The starting design is an antibody Fv modelled against a J domain-containing protein from the Acinetobacter calcoaceticus/baumannii complex. Structures and outcomes here are all computed, not measured, with each effect found by comparing predicted interfaces.

Target sequence: MNTFINYYEILHVSQDAPVEIIRLAYKGLAQKYHPDRYQGNDANEKMQLINEALEVLTNENKRKDFDLKWLCCTKRDCSKFCVST

Starting design: VH: DVQLQESGPSLVKPSQTLSLTCSVTGDSITSNAWSWIRKFPGNRLEYMGFVNKDGSVTYNPSLKSRISITRDTSKNQYYLDLNSVTTEDTATYYCANSGGTYWGQGTLVTVSA VL: DIVLTQSPATLSVTPGNSVSLSCRASQSVLLQLHWYQQKSHESPRLLIKYVDILESGIPSRFSGSGSGTDFTLSINSVETEDFGMYFCQQIFKFPYTFGGGTKLEIK

Computed backbone of the complex, before any changes:
């Protein structure tokens, strides 16, 4: 079971995106998937994922921790590191 | 351009049902989510609920046993019914799209014996 | 329900001066905060969405900032048409509550 969620993919931004681009991507997706505009059965799930992505990627420490996991999971098999919380 | 207009009685007696209509022009009622918002004396705003594009409704829990929001796509209108009103329901009632870009002019409804 | 506390309740300003209005949320709303203006006998007017995105037709002297729980609406060089009530609204968690408002009035 894959426990790693790639927040850069959730927000459709690159790993080296500046925080202001991350915030901009979040606002666009939040407007698109807000329950008062989006009819899909997965509205809450989509909103939850983009909210999580914002909280991690706009916090300096959380982003650094996430980037270590991202690098491990995307460049080498570091399964022990990638599954740690 | 999209325009919203509230209509209905300005005076309602306690224990009765407050019924309002919002007429929408310039857009199809199925193209947006539409809300009811009220402003009490003293400038307190309350989001009452909305009807989504698919017709599903979401109500403020503080009102859930008393509120009903419906729509008629053939008339391009949506409606508010608020049951068992008291003088505390006296407010200016607005219809608006859920994004807040379009508002009606507002209608003052007074609940008084 | 998420409580939005606006301060000050009333802000007196001489036209030409700049002001900042505060909105604080009882819990994080991330970036899901809007600002409205309401003049006497008018409907609310959306000014700013998602903290800092100016609505079409809103003068550039309006700006917004903040995230999480602390938000600010700034008006650079207040004009006479800016006097009225200002409300913040969170759209993070239903019901989408409003702040109690700040009245901007001429000094």
């Amino acid at each position: 079971m894959n426990t790693f969620i790639n927040y850069y993919e959730i927000l459709h931004v690159s790993q080296d995106a500046p925080v202001e681009i991350i915030r901009l991507a979040y606002k666009g997706l939040a407007q698109k998937y807000h329950p008062d505009r989006y009819q899909g059965n997965d509205a809450n799930e989509k909103m939850q994922l983009i909210n999580e992505a914002l909280e991690v990627l706009t916090n300096e420490n959380k982003r650094k921790d996430f980037d270590l996991k991202w690098l491990c999971c995307t460049k080498r098999d570091c399964s022990k590191f990638c599954v740690s919380t | 351009d999209v325009q919203l207009q509230e209509s209905g009685p300005s005076l309602v007696k306690p224990s009765q049902t407050l019924s309002l209509t919002c007429s929408v022009t310039g857009d199809s009622i199925t193209s947006n989510a539409w809300s009811w918002i009220r402003k009490f004396p003293g400038n307190r705003l309350e989001y009452m609920g909305f009807v989504n594009k698919d017709g599903s409704v979401t109500y403020n829990p503080s009102l859930k046993s008393r509120i009903s929001i419906t729509r008629d796509t053939s008339k391009n209108q949506y409606y508010l019914d608020l049951n068992s009103v008291t003088t505390e329901d006296t407010a200016t009632y607005y219809c608006a799209n859920s994004g807040g870009t379009y508002w009606g002019q507002g209608t003052l409804v007074t609940v008084s014996a | 329900d998420i409580v939005l506390t606006q301060s000050p309740a009333t802000l007196s300003v001489t036209p030409g001066n700049s002001v900042s209005l505060s909105c604080r949320a009882s819990q994080s709303v991330l970036l899901q905060l809007h600002w409205y203006q309401q003049k006497s006998h008018e409907s609310p007017r959306l000014l700013i969405k998602y903290v800092d995105i100016l609505e079409s037709g809103i003068p550039s002297r309006f700006s917004g900032s903040g995230s999480g729980t602390d938000f600010t609406l700034s008006i650079n060089s207040v004009e006479t048409e800016d006097f009225g009530m200002y409300f913040c609204q969170q759209i993070f968690k239903f019901p989408y509550t409003f702040g109690g408002g700040t009245k901007l009035e001429i000094k």

Numbering runs sequentially along each chain, without an antibody numbering scheme. The heavy chain sits on the target loop running from His34 to Gln39. The light chain reaches target His34 and covers two helical stretches, Arg23 to Gln31 and Asn51 to Glu55. Each design is compared with the parent sequence, the best so far.

## Heavy-chain 98

What does heavy-chain p.Ser98Leu do in CDR-H3?

Result: Predicted affinity falls sharply. Ser98 rests against target Asp36, whereas the leucine design has no reliable pose. A larger, oily side chain may be a poor neighbour for that carboxylate.

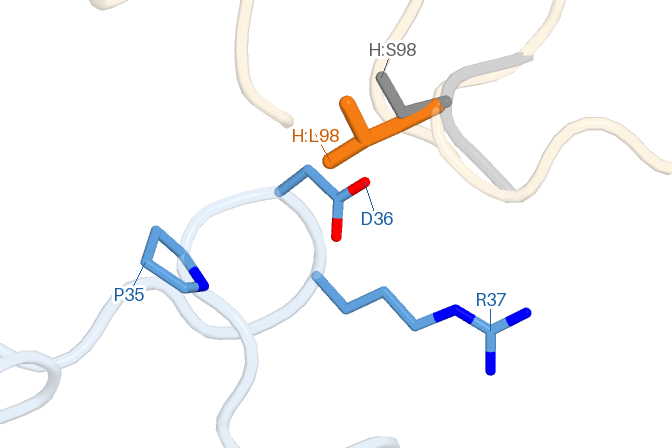
Heavy-chain p.Ser98Leu overlaid on the parent pose near target Pro35, Asp36 and Arg37, with the old side chain gray, the new one orange and target residues blue. Throughout, dashed lines are the polar contacts of just the one model drawn; only those that persist from model to model count as bonds in the text.

## Two isoleucines

How does heavy-chain p.Ala33Ile + light-chain p.Leu30Ile fare?

Result: There is a large fall in predicted affinity. In the parent, Ala33 meets target Asp36, and Leu30 lies on target Asn51, Leu54 and Glu55. Isoleucine branches close to the backbone and could crowd either site, but the new pose is too uncertain to say which.

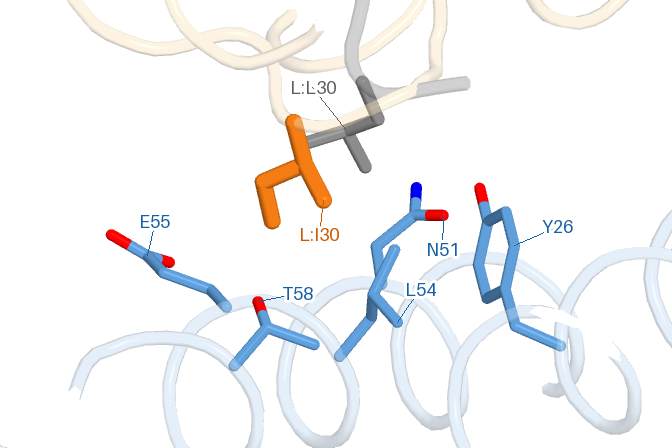
Light-chain p.Leu30Ile with target Tyr26, Asn51, Leu54, Glu55 and Thr58.

## Light-chain 52 and 91

What follows from light-chain p.Asp52Ile + p.Ile91Val?

Result: Predicted affinity falls steeply, and the model cannot place the binder confidently. Asp52 in CDR-L2 forms salt bridges with target Arg23 and Lys27, which isoleucine cannot do. That is a plausible cause, though the second edit also shortens Ile91, which touches target His34 and hydrogen-bonds to it through the backbone.

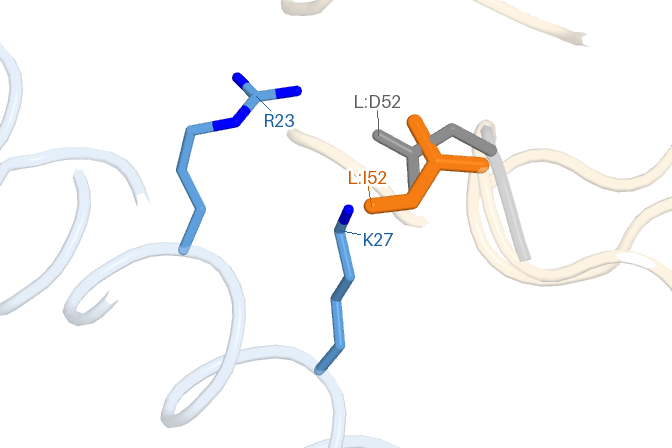
Light-chain p.Asp52Ile overlaid on the parent pose, with target Arg23 and Lys27.

## A framework lysine

What is the effect of light-chain p.Lys49Asn?

Result: Predicted affinity falls a long way. Lys49 only grazes target Gln31, yet with asparagine no dependable pose emerges. So faint a contact does not explain the loss.

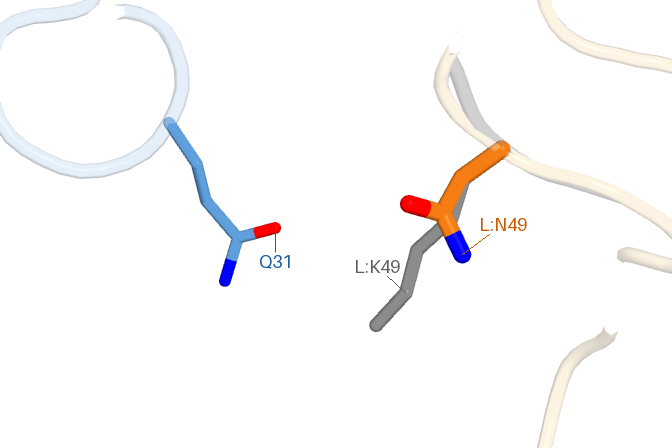
Light-chain p.Lys49Asn overlaid on the parent pose, with target Gln31.

## Light-chain 32 and 49

What about light-chain p.Gln32Met + p.Lys49Gln?

Result: The fall in predicted affinity is large, and the pose is uncertain. Gln32 in CDR-L1 hydrogen-bonds to target Tyr26, and methionine lacks the amide to do so. The pair also removes Lys49, whose replacement alone was costly, so either edit could be responsible.

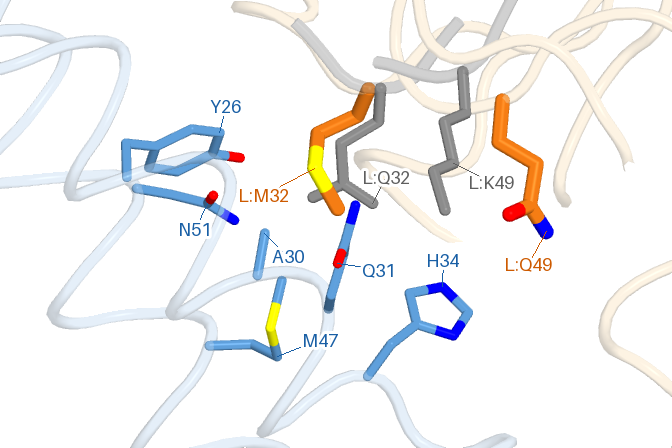
Light-chain p.Gln32Met + p.Lys49Gln with target Tyr26, Ala30, Gln31, His34, Met47 and Asn51.

## Light-chain 31 and 96

How does light-chain p.Leu31Met + p.Tyr96Val compare?

Result: Predicted affinity falls heavily. Leu31 nestles among target Arg23, Tyr26, Lys27 and Leu54, while Tyr96 leans on target His34. Flexible methionine or small valine may fill these spaces less well, but no trustworthy pose is available to check.

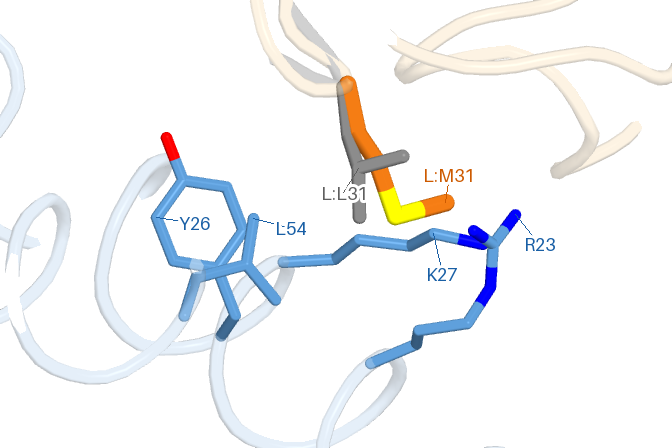
Light-chain p.Leu31Met overlaid on the parent pose, with target Arg23, Tyr26, Lys27 and Leu54.

## Proline in CDR-L3

What does light-chain p.Tyr96Pro do alone?

Result: Predicted affinity falls. The ring that meets target His34 is gone, and the binder's placement becomes doubtful. Proline also restricts the backbone, so the cause may be loop shape rather than the missing contact.

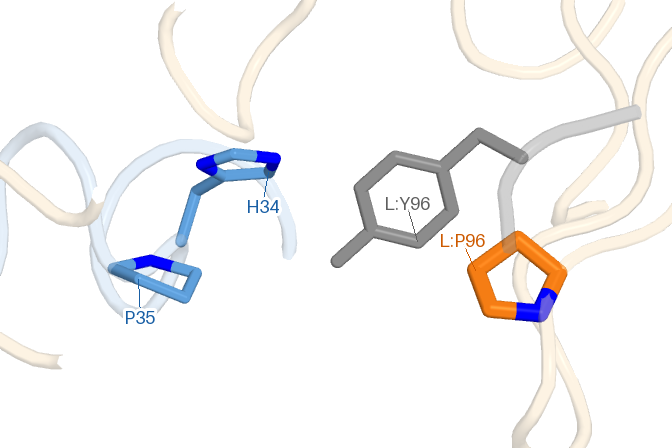
Light-chain p.Tyr96Pro with target His34 and Pro35.

## Swapping isomers

What happens with light-chain p.Leu31Ile + p.Ile91Leu?

Result: Predicted affinity falls sharply, with no settled pose. Both edits preserve size and hydrophobicity but move a branch point. This suggests that shape matters where Leu31 meets the target helices, where Ile91 meets target His34, or both.

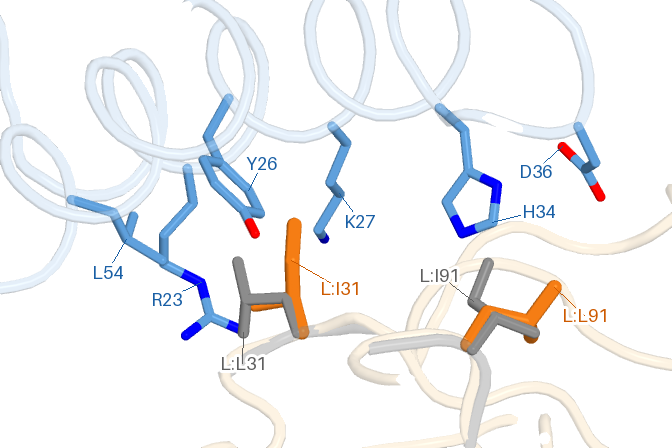
Light-chain p.Leu31Ile + p.Ile91Leu overlaid on the parent pose, with target Arg23, Tyr26, Lys27, His34, Asp36 and Leu54.

## Light-chain 50

How does light-chain p.Tyr50Leu fare in CDR-L2?

Result: This edit brings a large fall in predicted affinity. Tyr50 lies across target Lys27, Ala30 and Gln31, and the leucine design finds no convincing pose. A broad, flat ring probably covers this helix face better than a branched side chain.

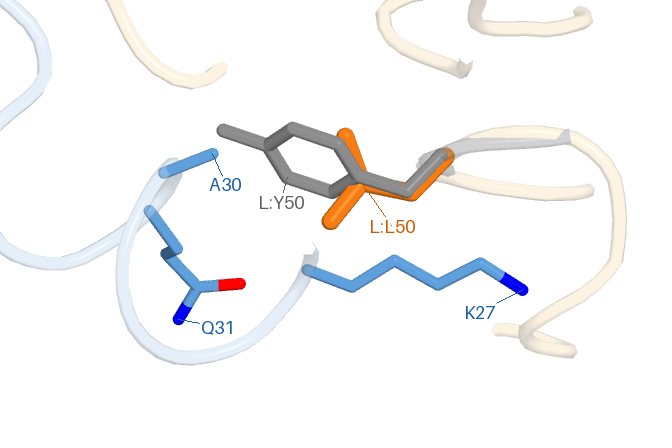
Light-chain p.Tyr50Leu overlaid on the parent pose, with target Lys27, Ala30 and Gln31.

## Position 52 in both chains

What comes of heavy-chain p.Asn52Gly + light-chain p.Asp52Tyr?

Result: Predicted affinity falls far below the parent's, and the pose is unreliable. Glycine removes the side chain that hydrogen-bonds to the backbone of target Pro35. Tyrosine removes the charge paired with target Arg23 and Lys27. Both designs lacking that charge fare badly, though neither isolates it.

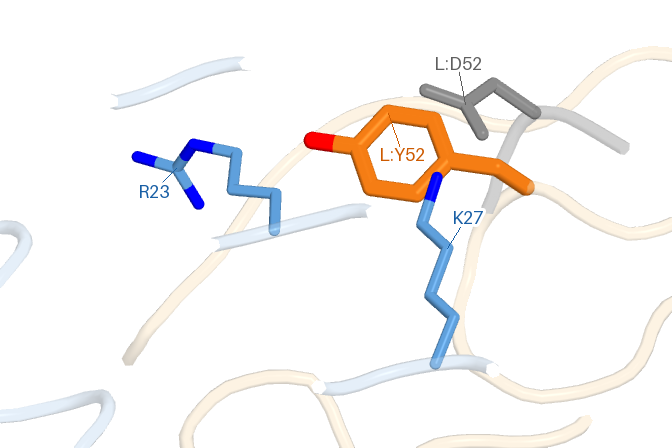
Light-chain p.Asp52Tyr with target Arg23 and Lys27.

## Two positive charges

What does heavy-chain p.Ser98Arg + light-chain p.Leu30Lys do?

Result: Predicted affinity falls steeply. Ser98 adjoins target Asp36 and Leu30 adjoins target Glu55, so new salt bridges look possible, but no credible pose forms. Arginine may be too bulky, or lysine may pack poorly on target Leu54.

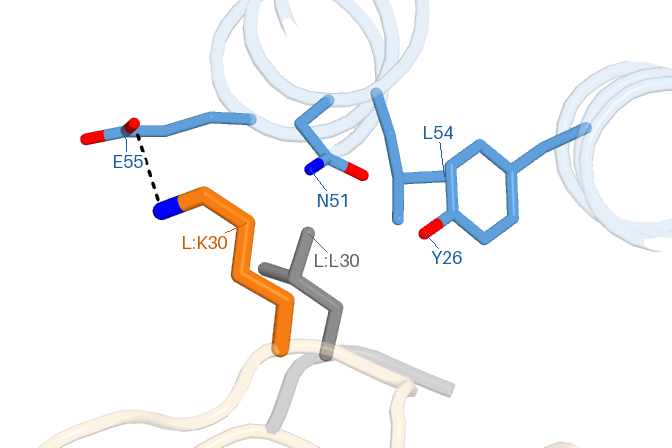
Light-chain p.Leu30Lys with target Tyr26, Asn51, Leu54 and Glu55.

## Light-chain 30 and 92

What happens with light-chain p.Leu30Tyr + p.Phe92Gln?

Result: Predicted affinity rises, and this design becomes the parent sequence. Tyr30 keeps leucine's packing on target Asn51 and Leu54, though not on Glu55. In CDR-L3, Phe92 only brushes target Asn51, whereas Gln92 hydrogen-bonds to it. Pairing two amides is a plausible benefit, but the edits share the credit.

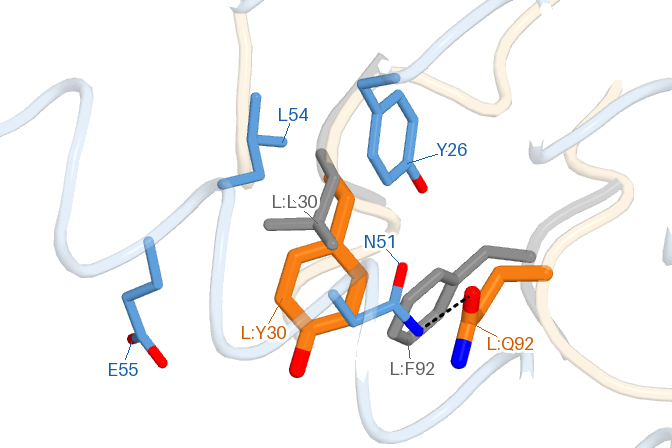
Light-chain p.Leu30Tyr + p.Phe92Gln with target Tyr26, Asn51, Leu54 and Glu55.

## Two glutamates

How does heavy-chain p.Asp54Glu + light-chain p.Tyr96Glu compare?

Result: Predicted affinity is about the same, so the parent stays. The longer Glu54 adds a hydrogen bond to its packing on target Gln39, while Glu96 nearly loses touch with target His34. At target Pro35, heavy-chain Phe50 gains packing and heavy-chain Asn52 loses its hydrogen bond. These changes may cancel, and the Tyr96 ring appears dispensable here.

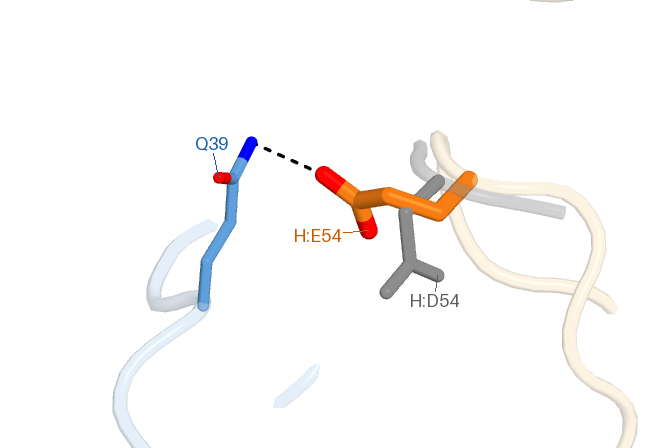
Heavy-chain p.Asp54Glu with target Gln39.

## Heavy-chain 98 and light-chain 53

What follows from heavy-chain p.Ser98Tyr + light-chain p.Ile53Gln?

Result: Predicted affinity falls greatly. Gln53 lies against target Lys27 as isoleucine does, and Tyr98 extends beyond target Asp36 to His34 and Pro35. Heavy-chain Lys53 gains contact with target Asp36, and heavy-chain Phe50 shifts from there to Pro35. However, light-chain Ile91 loses its hydrogen bond to target His34, and light-chain Tyr96 its packing. The new ring may disrupt the fit around the loop, consistent with the other large replacements of Ser98.

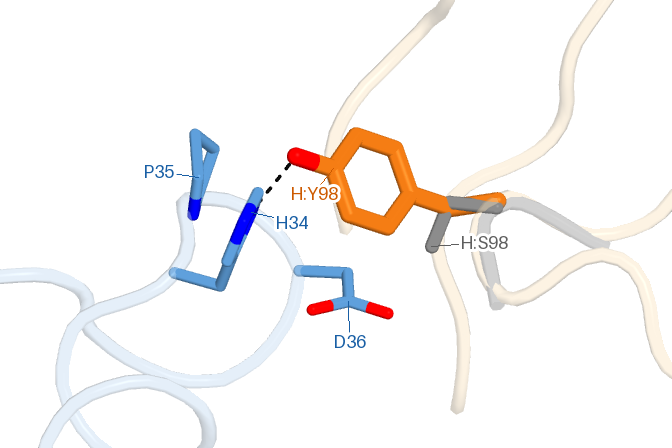
Heavy-chain p.Ser98Tyr with target His34, Pro35 and Asp36.

## Light-chain 31 and 50

What about light-chain p.Leu31Met + p.Tyr50Ala?

Result: Predicted affinity falls, and the binder adopts a different pose. Met31 holds no steady contact, unlike the well-surrounded leucine. Ala50 gives up tyrosine's packing on target Lys27 and Gln31 and only skims target Leu24 and Gly28. The original pair probably helps position the light chain on this helix.

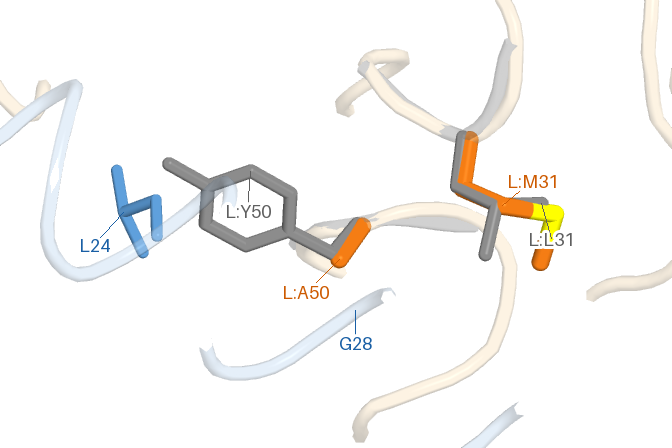
Light-chain p.Leu31Met + p.Tyr50Ala with target Leu24 and Gly28, the parent binder overlaid on this design's pose.

## Heavy-chain 50 and 54

What does heavy-chain p.Phe50Leu + p.Asp54Tyr do in CDR-H2?

Result: Predicted affinity holds roughly level, and the parent is kept. Leu50 still meets target Asp36, and Tyr54 still meets target Gln39, suggesting tolerant positions. Light-chain Tyr96 gains packing and a hydrogen bond with target Asp36. Perhaps offsetting this, heavy-chain Ser98 loses contact with that residue and heavy-chain Asn52 loses its bond to target Pro35.

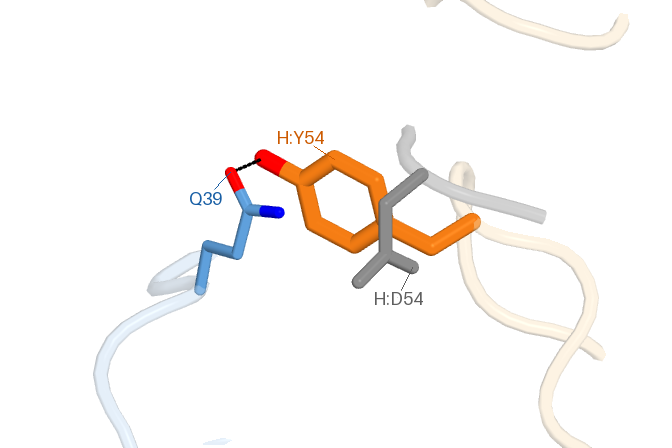
Heavy-chain p.Asp54Tyr with target Gln39.

## Heavy-chain 52 and 54

How does heavy-chain p.Asn52Arg + p.Asp54Asn fare?

Result: Predicted affinity rises, and both edits enter the parent sequence. Arg52 keeps the packing on target Gln39 but gives up asparagine's hydrogen bonds to it and to the target Pro35 backbone. Asn54 adds a hydrogen bond to target Gln39 that aspartate lacks. This exchange does not clearly explain the gain. A more positive CDR-H2 might suit the region around target Asp36, but neither edit is tested alone.

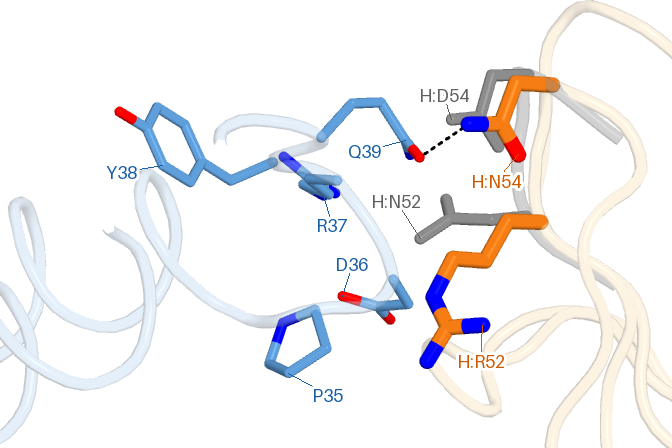
Heavy-chain p.Asn52Arg + p.Asp54Asn with target Pro35, Asp36, Arg37, Tyr38 and Gln39.

## Heavy-chain 32

What is the effect of heavy-chain p.Asn32Tyr in CDR-H1?

Result: Predicted affinity rises, and the edit is kept. Asn32 has no lasting target contact, whereas Tyr32 reaches target Asp36. Heavy-chain Ala33 gains packing on target Pro35 and a backbone hydrogen bond to Asp36, and heavy-chain Lys53 gains packing on target Gln39. Meanwhile, heavy-chain Ser98 stops packing on target Asp36, and light-chain Ile91 lets go of target His34. The ring seems to help seat the loop against CDR-H1.

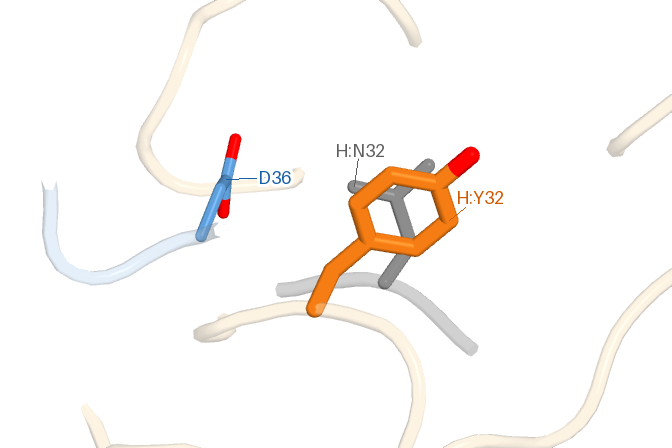
Heavy-chain p.Asn32Tyr with target Asp36.

## What this target wants

The best design carries heavy-chain p.Asn32Tyr + p.Asn52Arg + p.Asp54Asn and light-chain p.Leu30Tyr + p.Phe92Gln. Its predicted affinity is far above the start's, and its interface is modelled with confidence.

Final design: VH: DVQLQESGPSLVKPSQTLSLTCSVTGDSITSYAWSWIRKFPGNRLEYMGFVRKNGSVTYNPSLKSRISITRDTSKNQYYLDLNSVTTEDTATYYCANSGGTYWGQGTLVTVSA VL: DIVLTQSPATLSVTPGNSVSLSCRASQSVYLQLHWYQQKSHESPRLLIKYVDILESGIPSRFSGSGSGTDFTLSINSVETEDFGMYFCQQIQKFPYTFGGGTKLEIK

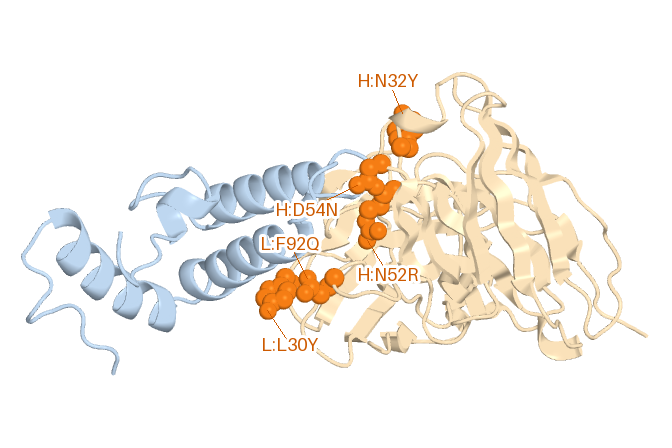
The whole final complex, with the target pale blue, the binder pale orange and side chains that differ from the start as orange spheres.

On the target loop, the predictions favor surrounding Asp36 with hydrogen bonds and an adjacent ring. Heavy-chain Asn97 and the backbones of Ala33, Ser98 and Gly99 supply the bonds, and Tyr32 supplies the ring. Heavy-chain Phe50 covers target Pro35, while heavy-chain Lys53 lies against target Arg37 and Gln39. Heavy-chain Arg52 and Asn54 are favored as a pair, though neither is among the final contacts.

On the helices, the predictions favor an acid at light-chain 52 for target Arg23 and Lys27, leucine at light-chain 31 beside target Tyr26 and Leu54, and tyrosine at light-chain 50 across the target helix. Around target Asn51 and Leu54, they favor an aromatic ring at light-chain 30 together with an amide at light-chain 92.

They argue against bulk at heavy-chain 98, proline at light-chain 96, shrinking light-chain Tyr50 and replacing light-chain Lys49. Changes to light-chain Leu31, Gln32, Asp52 and Ile91 also look risky, although that evidence comes only from paired edits.